Design review of a minibinder against ribosome-binding factor A

The target is ribosome-binding factor A from Afipia carboxidovorans.

Target sequence: MPRHSRGKSSSSASGASQRQLRVGELIRHAMADILAQGGVHDDTLAGHIITVPEVRMSPDLKLATVYVMPLGGHDTEAVLAALAHNKKFLRGEVAHRVNLKFAPELRFRVDERFDEAERIEKLLRTPAVQRDLNSDSDDNA

Starting binder sequence: NERLYRMYERILRMIDEILRMFRELGDRRGYRESRELKRVLKRIYRRLAEAGMYEVLERRLEYMSRIAESIYLYAKYQLEKMRAQ

Every structure and binding outcome here is a prediction from a modelled interface, not a measurement.

The first design makes R43Y, S70W and Y74M in the starting binder, which is the initial parent. Binder Arg43, on helix 2, has no steady contact. On helix 3, Ser70 rests on target Thr51 and hydrogen-bonds to the Val52 backbone, while Tyr74 lies against target Ala36 and Ile49. Where these mutations are made, predicted affinity falls steeply, and the parent stays. No reliable pose emerges, though tryptophan is plausibly too large for a site so near the target backbone.

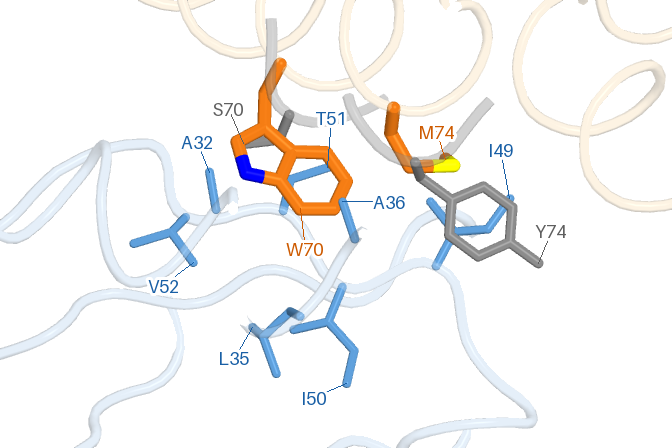
S70W and Y74M near target Ala36, Ile49, Thr51 and Val52, with old side chains gray, new ones orange and target residues blue. In every panel, a dashed line is a polar contact in that particular model; the text follows the consensus of the predictions, so the two can differ.

Next come R66I, L73F and Q78Y, all on helix 3. Binder Arg66 touches target Arg28 and Pro53, close to the like charges of Arg28 and Arg113. Binder Leu73 meets target Ala32, and Gln78 grazes target Ala36. Following these mutations, the modelled complex is far less stable, so they are dropped. The binder cannot be placed with confidence, and any relief of charge repulsion is apparently outweighed.

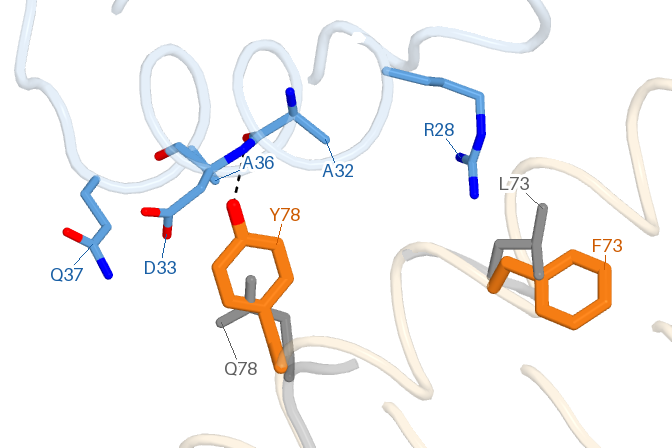
Q78Y and L73F near target Ala32, Ala36 and Gln37, with the old binder laid onto the new pose.

Another design combines R43Q, E69Y and S70L. Binder Glu69 forms a salt bridge with target Arg28 and a hydrogen bond with His29, near the like-charged Glu25. Binder Arg43 is unpartnered, and Ser70 holds target Thr51 and Val52. The call for this set is that predicted binding is sharply down, and the parent stands. There is no dependable pose to inspect, but this second bulky replacement of Ser70 suggests that the small hydrogen-bonding side chain matters.

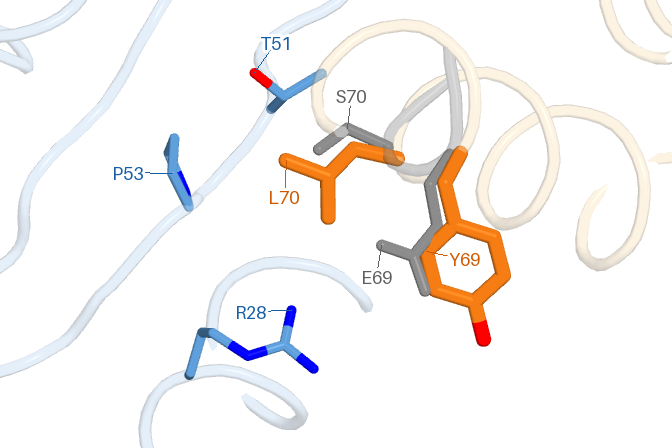
S70L and E69Y near target Arg28, Thr51 and Pro53, with the old binder overlaid on the new pose.

E33D, E62D and Y77V each shorten a side chain. Binder Glu33, on helix 2, touches target Leu71. On helix 3, Glu62 has no steady partner, while Tyr77 covers target Ala36 and Gln37 and hydrogen-bonds to the Gln37 backbone. Owing to these mutations, the modelled complex strengthens slightly, and this design becomes the parent. Asp33 meets target Leu71 and Gly72, and Asp62 stays free. Val77 keeps the packing while binder Lys81 picks up a bond to the Gln37 backbone, so a compact hydrophobe seems sufficient at 77.

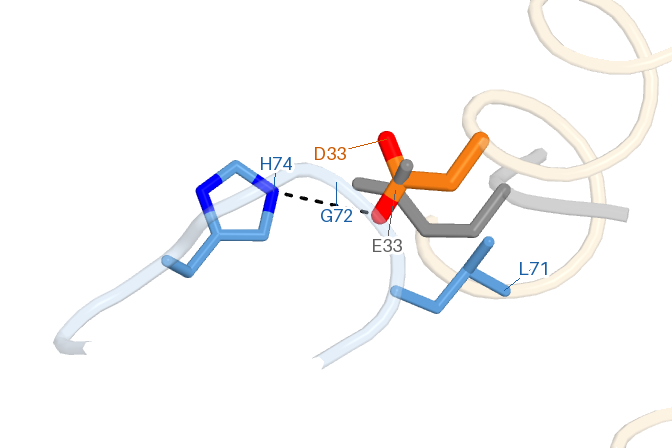
E33D beside target Leu71, Gly72 and His74.

The new parent receives I44V, R60F and I71V. Binder Ile44, on helix 2, brushes target Glu121. On helix 3, Arg60 hydrogen-bonds to the backbone of target Arg113, and Ile71 sits against target Thr51 and Leu71. Where these mutations are made, predicted affinity climbs, and all three are carried forward. Val44 settles against target Glu121, Phe60 meets target Ala117, and Val71 keeps target Leu71, which binder Leu37 now also reaches. A nonpolar ring may suit the alanine surface better than arginine does, but its contribution is not isolated.

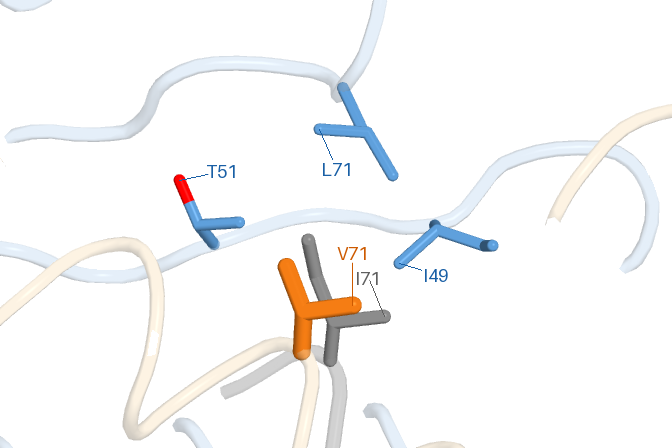
I71V beside target Ile49, Thr51 and Leu71.

G30V and V77S follow. Binder Gly30, on helix 2, only skims target Ile49 and Leu71, whereas Val77 rests on target Ala36 and Gln37. Following this pair, the complex is predicted to be much less stable, and neither is kept. Val30 reaches target Ile49, but Ser77 hardly meets its partners and binder Tyr63 loses target Phe114. Lost packing at 77 may be responsible, or the added bulk at 30 may shift the binder.

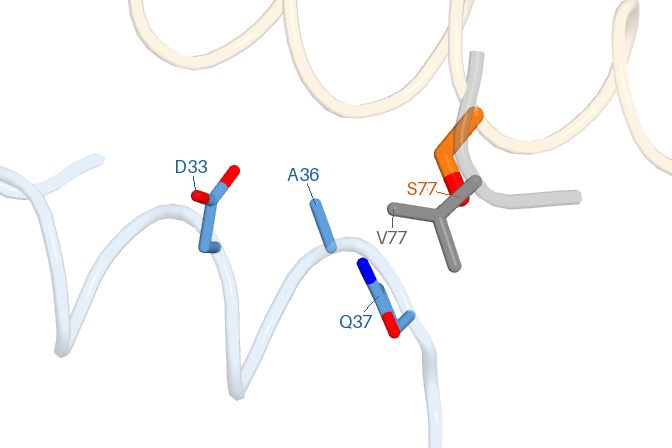
V77S beside target Asp33, Ala36 and Gln37.

R66Y, V71Y and V77H put rings along helix 3. In this parent, binder Arg66 forms a salt bridge with target Glu25, lies near Arg28, and both touches Pro53 and bonds to its backbone. Binder Val71 meets target Leu71, and Val77 meets target Ala36 and Gln37. Here the prediction is that binding is far down, so the parent remains. No trustworthy pose results, and crowding at 71 or the loss of arginine's polar bonds are only possible causes.

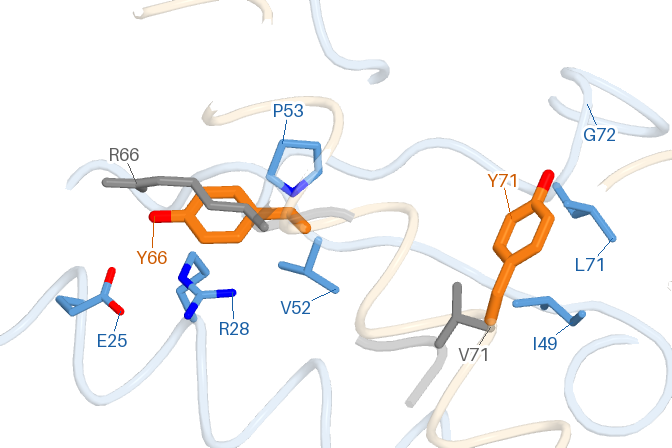
R66Y and V71Y near target Glu25, Arg28, Pro53 and Leu71.

The next design pairs E50S with V77N. Binder Glu50, on helix 2, has no lasting contact, while Val77 lies on target Ala36 and Gln37. Owing to this pair, the computed complex weakens, and the design is set aside. Ser50 merely grazes target Leu133, Asn77 makes only glancing contact, and binder Leu73 loses target Ala32 and Asp33. As with serine, a short polar side chain seems a poor substitute for valine.

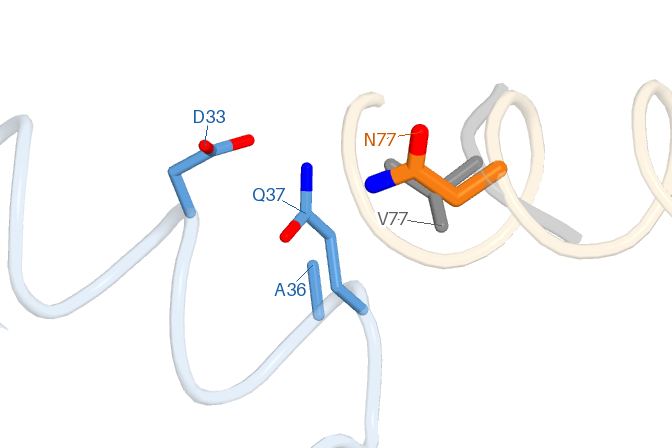
V77N beside target Asp33, Ala36 and Gln37.

F22W, L37F and L48M vary the hydrophobes of helices 1 and 2. Binder Phe22 touches target Ile49, Leu37 contacts target Leu71 and Phe114, and Leu48 brushes target Ile120 and Leu124. Where these mutations are made, expected affinity drops heavily, and the parent is retained. The pose is too uncertain to explain why, though larger rings could disturb either the interface or the binder's own helix packing.

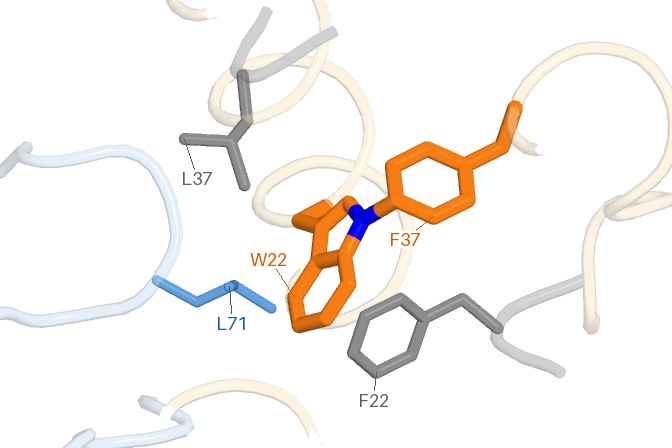
F22W and L37F near target Leu71, with the old binder superimposed on the new pose.

Y63H and V77K both lie on helix 3. Binder Tyr63 spans target Pro53, Asp111, Arg113 and Phe114, and Val77 sits on target Ala36 and Gln37. Following these mutations, the modelled complex is less stable, and they are not adopted. His63 retains only target Arg113, to which it hydrogen-bonds. Lys77 keeps valine's partners, bonds to target Gln37 and forms a salt bridge with Asp33. The likelier cost is therefore the lost nonpolar contact with target Pro53 and Phe114.

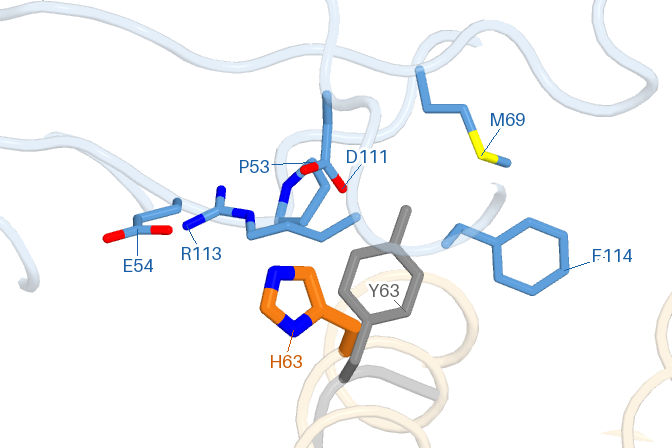
Y63H among target Pro53, Asp111, Arg113 and Phe114.

R29S and R47H replace two arginines on helix 2. Binder Arg29 skims target Gly47 and His48, and Arg47 forms a salt bridge with target Glu121. The call for this pair is that predicted binding is flat, leaving the parent in place. Ser29 has no steady contact, while His47 hydrogen-bonds to target Glu121 and leans on it and Arg125. These contacts may compensate for the salt bridge.

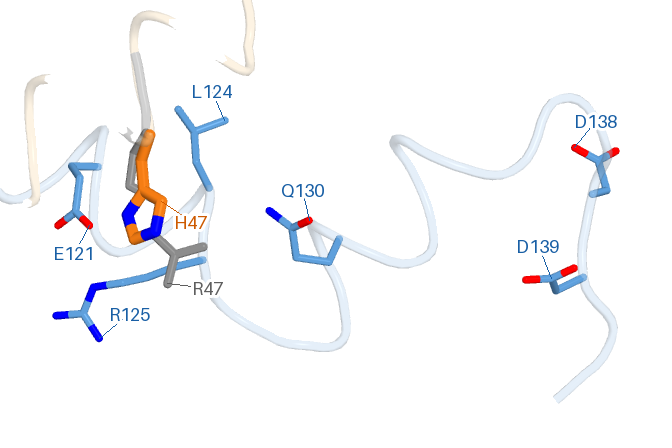
R47H near target Glu121, Leu124 and Arg125.

Also on helix 2 are S34W, V44N and R47K. Binder Ser34 lightly touches target Leu71, while Val44 and Arg47 both engage target Glu121. Owing to these mutations, the predicted complex weakens greatly, and they are discarded. No convincing pose is found. Since lysine preserves the charge at 47, suspicion falls more on bulk at 34 or polarity at 44.

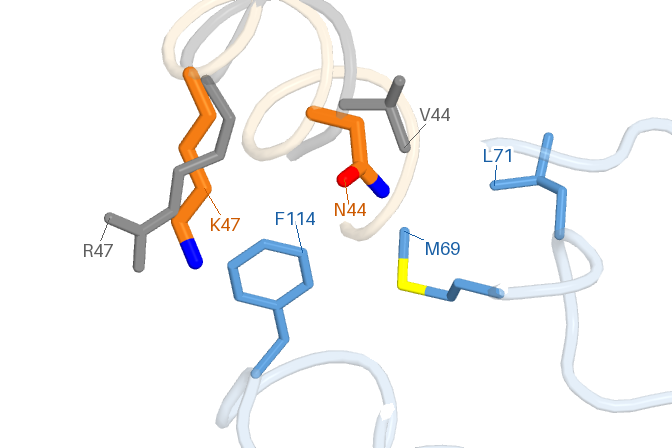
R47K and V44N with target Met69, Leu71 and Phe114, the old binder being laid onto the new pose.

Y63S, V71I and V77R return to helix 3. Binder Tyr63 covers the target patch around Pro53 and Phe114, Val71 touches target Leu71, and Val77 meets target Ala36 and Gln37. Where these mutations are made, predicted affinity falls, and the parent is unchanged. Ile71 regains target Thr51, and Arg77 keeps its packing and pairs with target Asp33. Ser63 bonds to target Asp111 and touches Arg113, but leaves Pro53 and Phe114. Again, a hydrogen bond seems not to repay that loss.

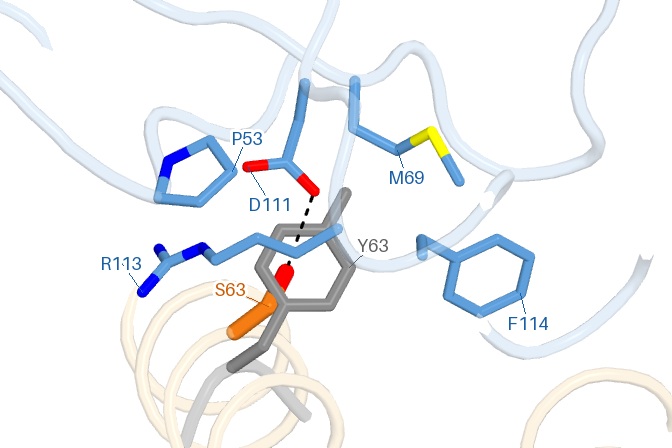
Y63S among target Pro53, Asp111, Arg113 and Phe114.

A related design uses Y63L, V71I and V77K, starting from the same contacts: binder Tyr63 on the target's Pro53 and Phe114 patch, Val71 on its Leu71, and Val77 on its Ala36 and Gln37. Following these mutations, the modelled complex is about equally stable, so the parent stays. Leu63 holds target Pro53, Arg113 and Phe114, Ile71 adds target Thr51, and Lys77 pairs with target Asp33. Comparison with the histidine and serine designs suggests that 63 needs hydrophobic reach, although the accompanying mutations differ.

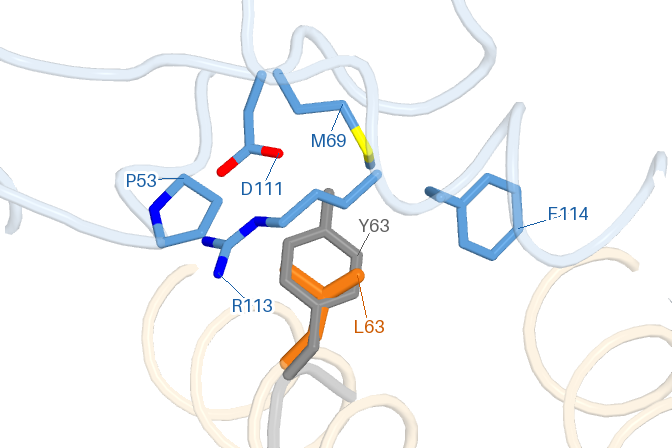
Y63L among target Pro53, Met69, Arg113 and Phe114.

D33K and Q78F change two hydrogen-bonding residues. Binder Asp33 touches target Leu71 and Gly72 and bonds to His74, while binder Gln78 bonds to the backbone of target Ala36. Here the computed call is that binding is flat, and neither mutation is taken up. Lys33 keeps the packing without the bond, and Phe78 scarcely reaches target Ala36. Neither hydrogen bond appears essential, nor does the negative charge at 33.

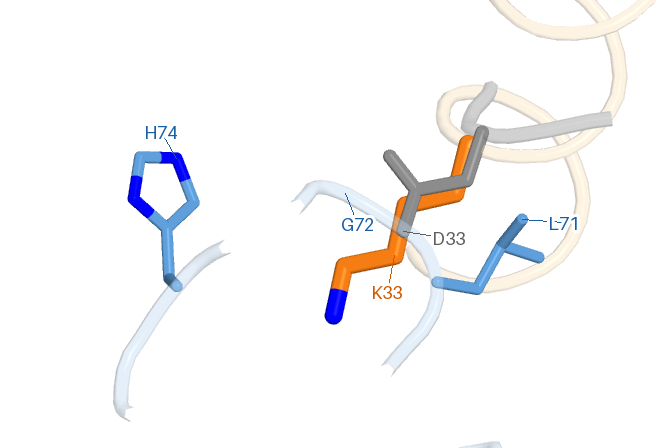
D33K beside target Leu71, Gly72 and His74.

R47N, F60L and L73Y are tried together. Binder Arg47 pairs with target Glu121, Phe60 rests on target Ala117, and Leu73 lies against target Ala32 and Asp33. With these mutations, the predicted complex holds about as before, and the parent is kept. Asn47 shifts to target Leu124 and Leu133, Leu60 retains target Ala117, and Tyr73 adds target Ala36 and a hydrogen bond to Asp33. Binder Leu37, Val40 and Val44 lose packing contacts, which may offset the gains.

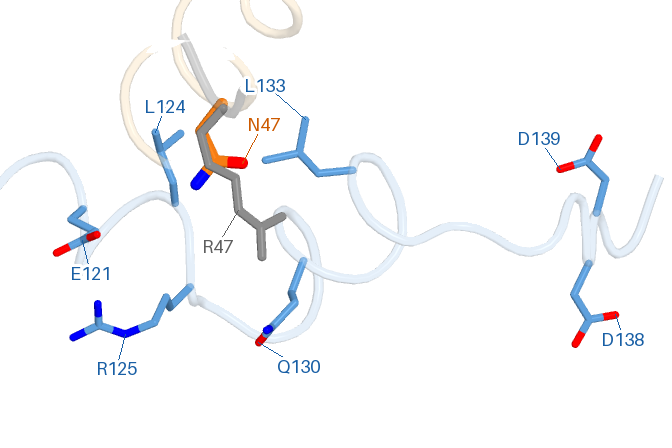
R47N near target Glu121, Leu124 and Leu133.

Y63L is now paired with L73V. Binder Tyr63 contacts target Pro53, Asp111, Arg113 and Phe114, and Leu73 contacts target Ala32 and Asp33. Where this pair is introduced, predicted affinity climbs, and the design becomes the parent. Leu63 gives up only target Asp111, while Val73 barely reaches the target. Binder Ile67 gains target Phe114, and Arg66 gains packing against target Arg28. The smaller side chains may let helix 3 seat more closely, but neither mutation is tested alone.

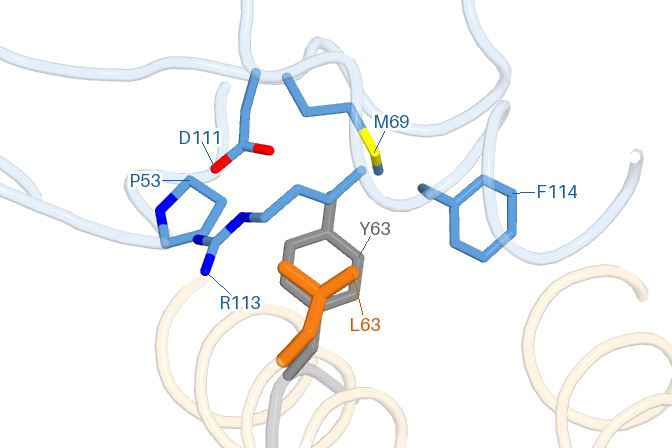
Y63L beside target Pro53, Asp111, Arg113 and Phe114.

D33N, K42I and R47N alter helix 2 of this parent. Binder Asp33 meets target Leu71, Gly72 and His74, and binder Lys42 has no steady partner. Binder Arg47 pairs with target Glu121 near the like-charged Arg125. Following these mutations, the complex is predicted to be about as stable, and the parent stands. Asn33 loses the bond to target His74, Ile42 stays free, and Asn47 hydrogen-bonds to target Glu121. Giving up the salt bridge may be balanced by less repulsion from target Arg125.

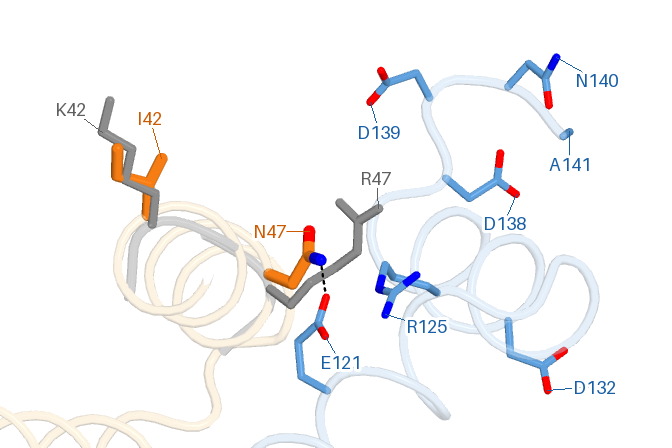
R47N and K42I with target Glu121, Arg125, Asp138 and Asp139.

The best design overall carries E33D, I44V, R60F, E62D, Y63L, I71V, L73V and Y77V. It is predicted to bind far better than the start, with a confidently modelled interface.

Final sequence: NERLYRMYERILRMIDEILRMFRELGDRRGYRDSRELKRVLKRVYRRLAEAGMYEVLERFLDLMSRIAESVYVYAKVQLEKMRAQ

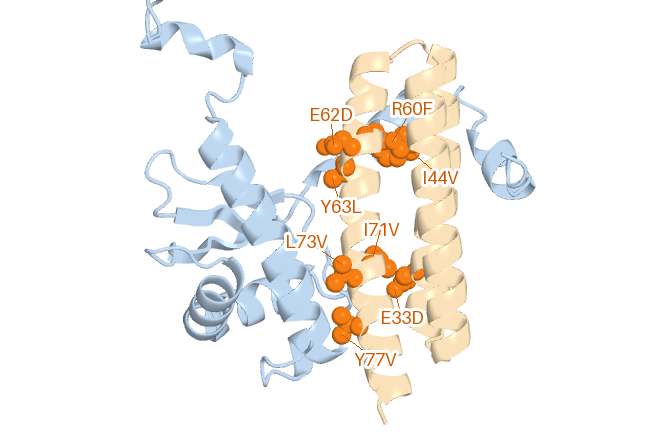
The whole final complex, with the target pale blue, the binder pale orange and side chains that differ from the start as orange spheres.

The predictions favor a binder that covers target Thr51, Pro53, Met69, Leu71 and Phe114 with moderately sized hydrophobes. Binder Leu63, Met64, Ile67 and Val71 supply these from helix 3, and Leu37 and Val40 from helix 2. Beside them, binder Phe22 and Tyr74 cover target Ile49, and a nonpolar residue at 60 meets target Ala117. Position 77 should pack against target Ala36 and Gln37, as valine does.

The favored designs also keep binder Ser70 bonded to the target Val52 backbone, Arg66 paired with target Glu25, and Glu69 paired with target Arg28. Binder Arg43, Val44 and Arg47 gather around target Glu121, although 47, like 33, appears to accept other polar side chains.

The predictions disfavor histidine or serine at 63 and short polar residues at 77. They also argue against added bulk at 70 and larger aromatics at 22, 34, 37 or 71, though that evidence is less direct because it comes from combined mutations with no reliable pose.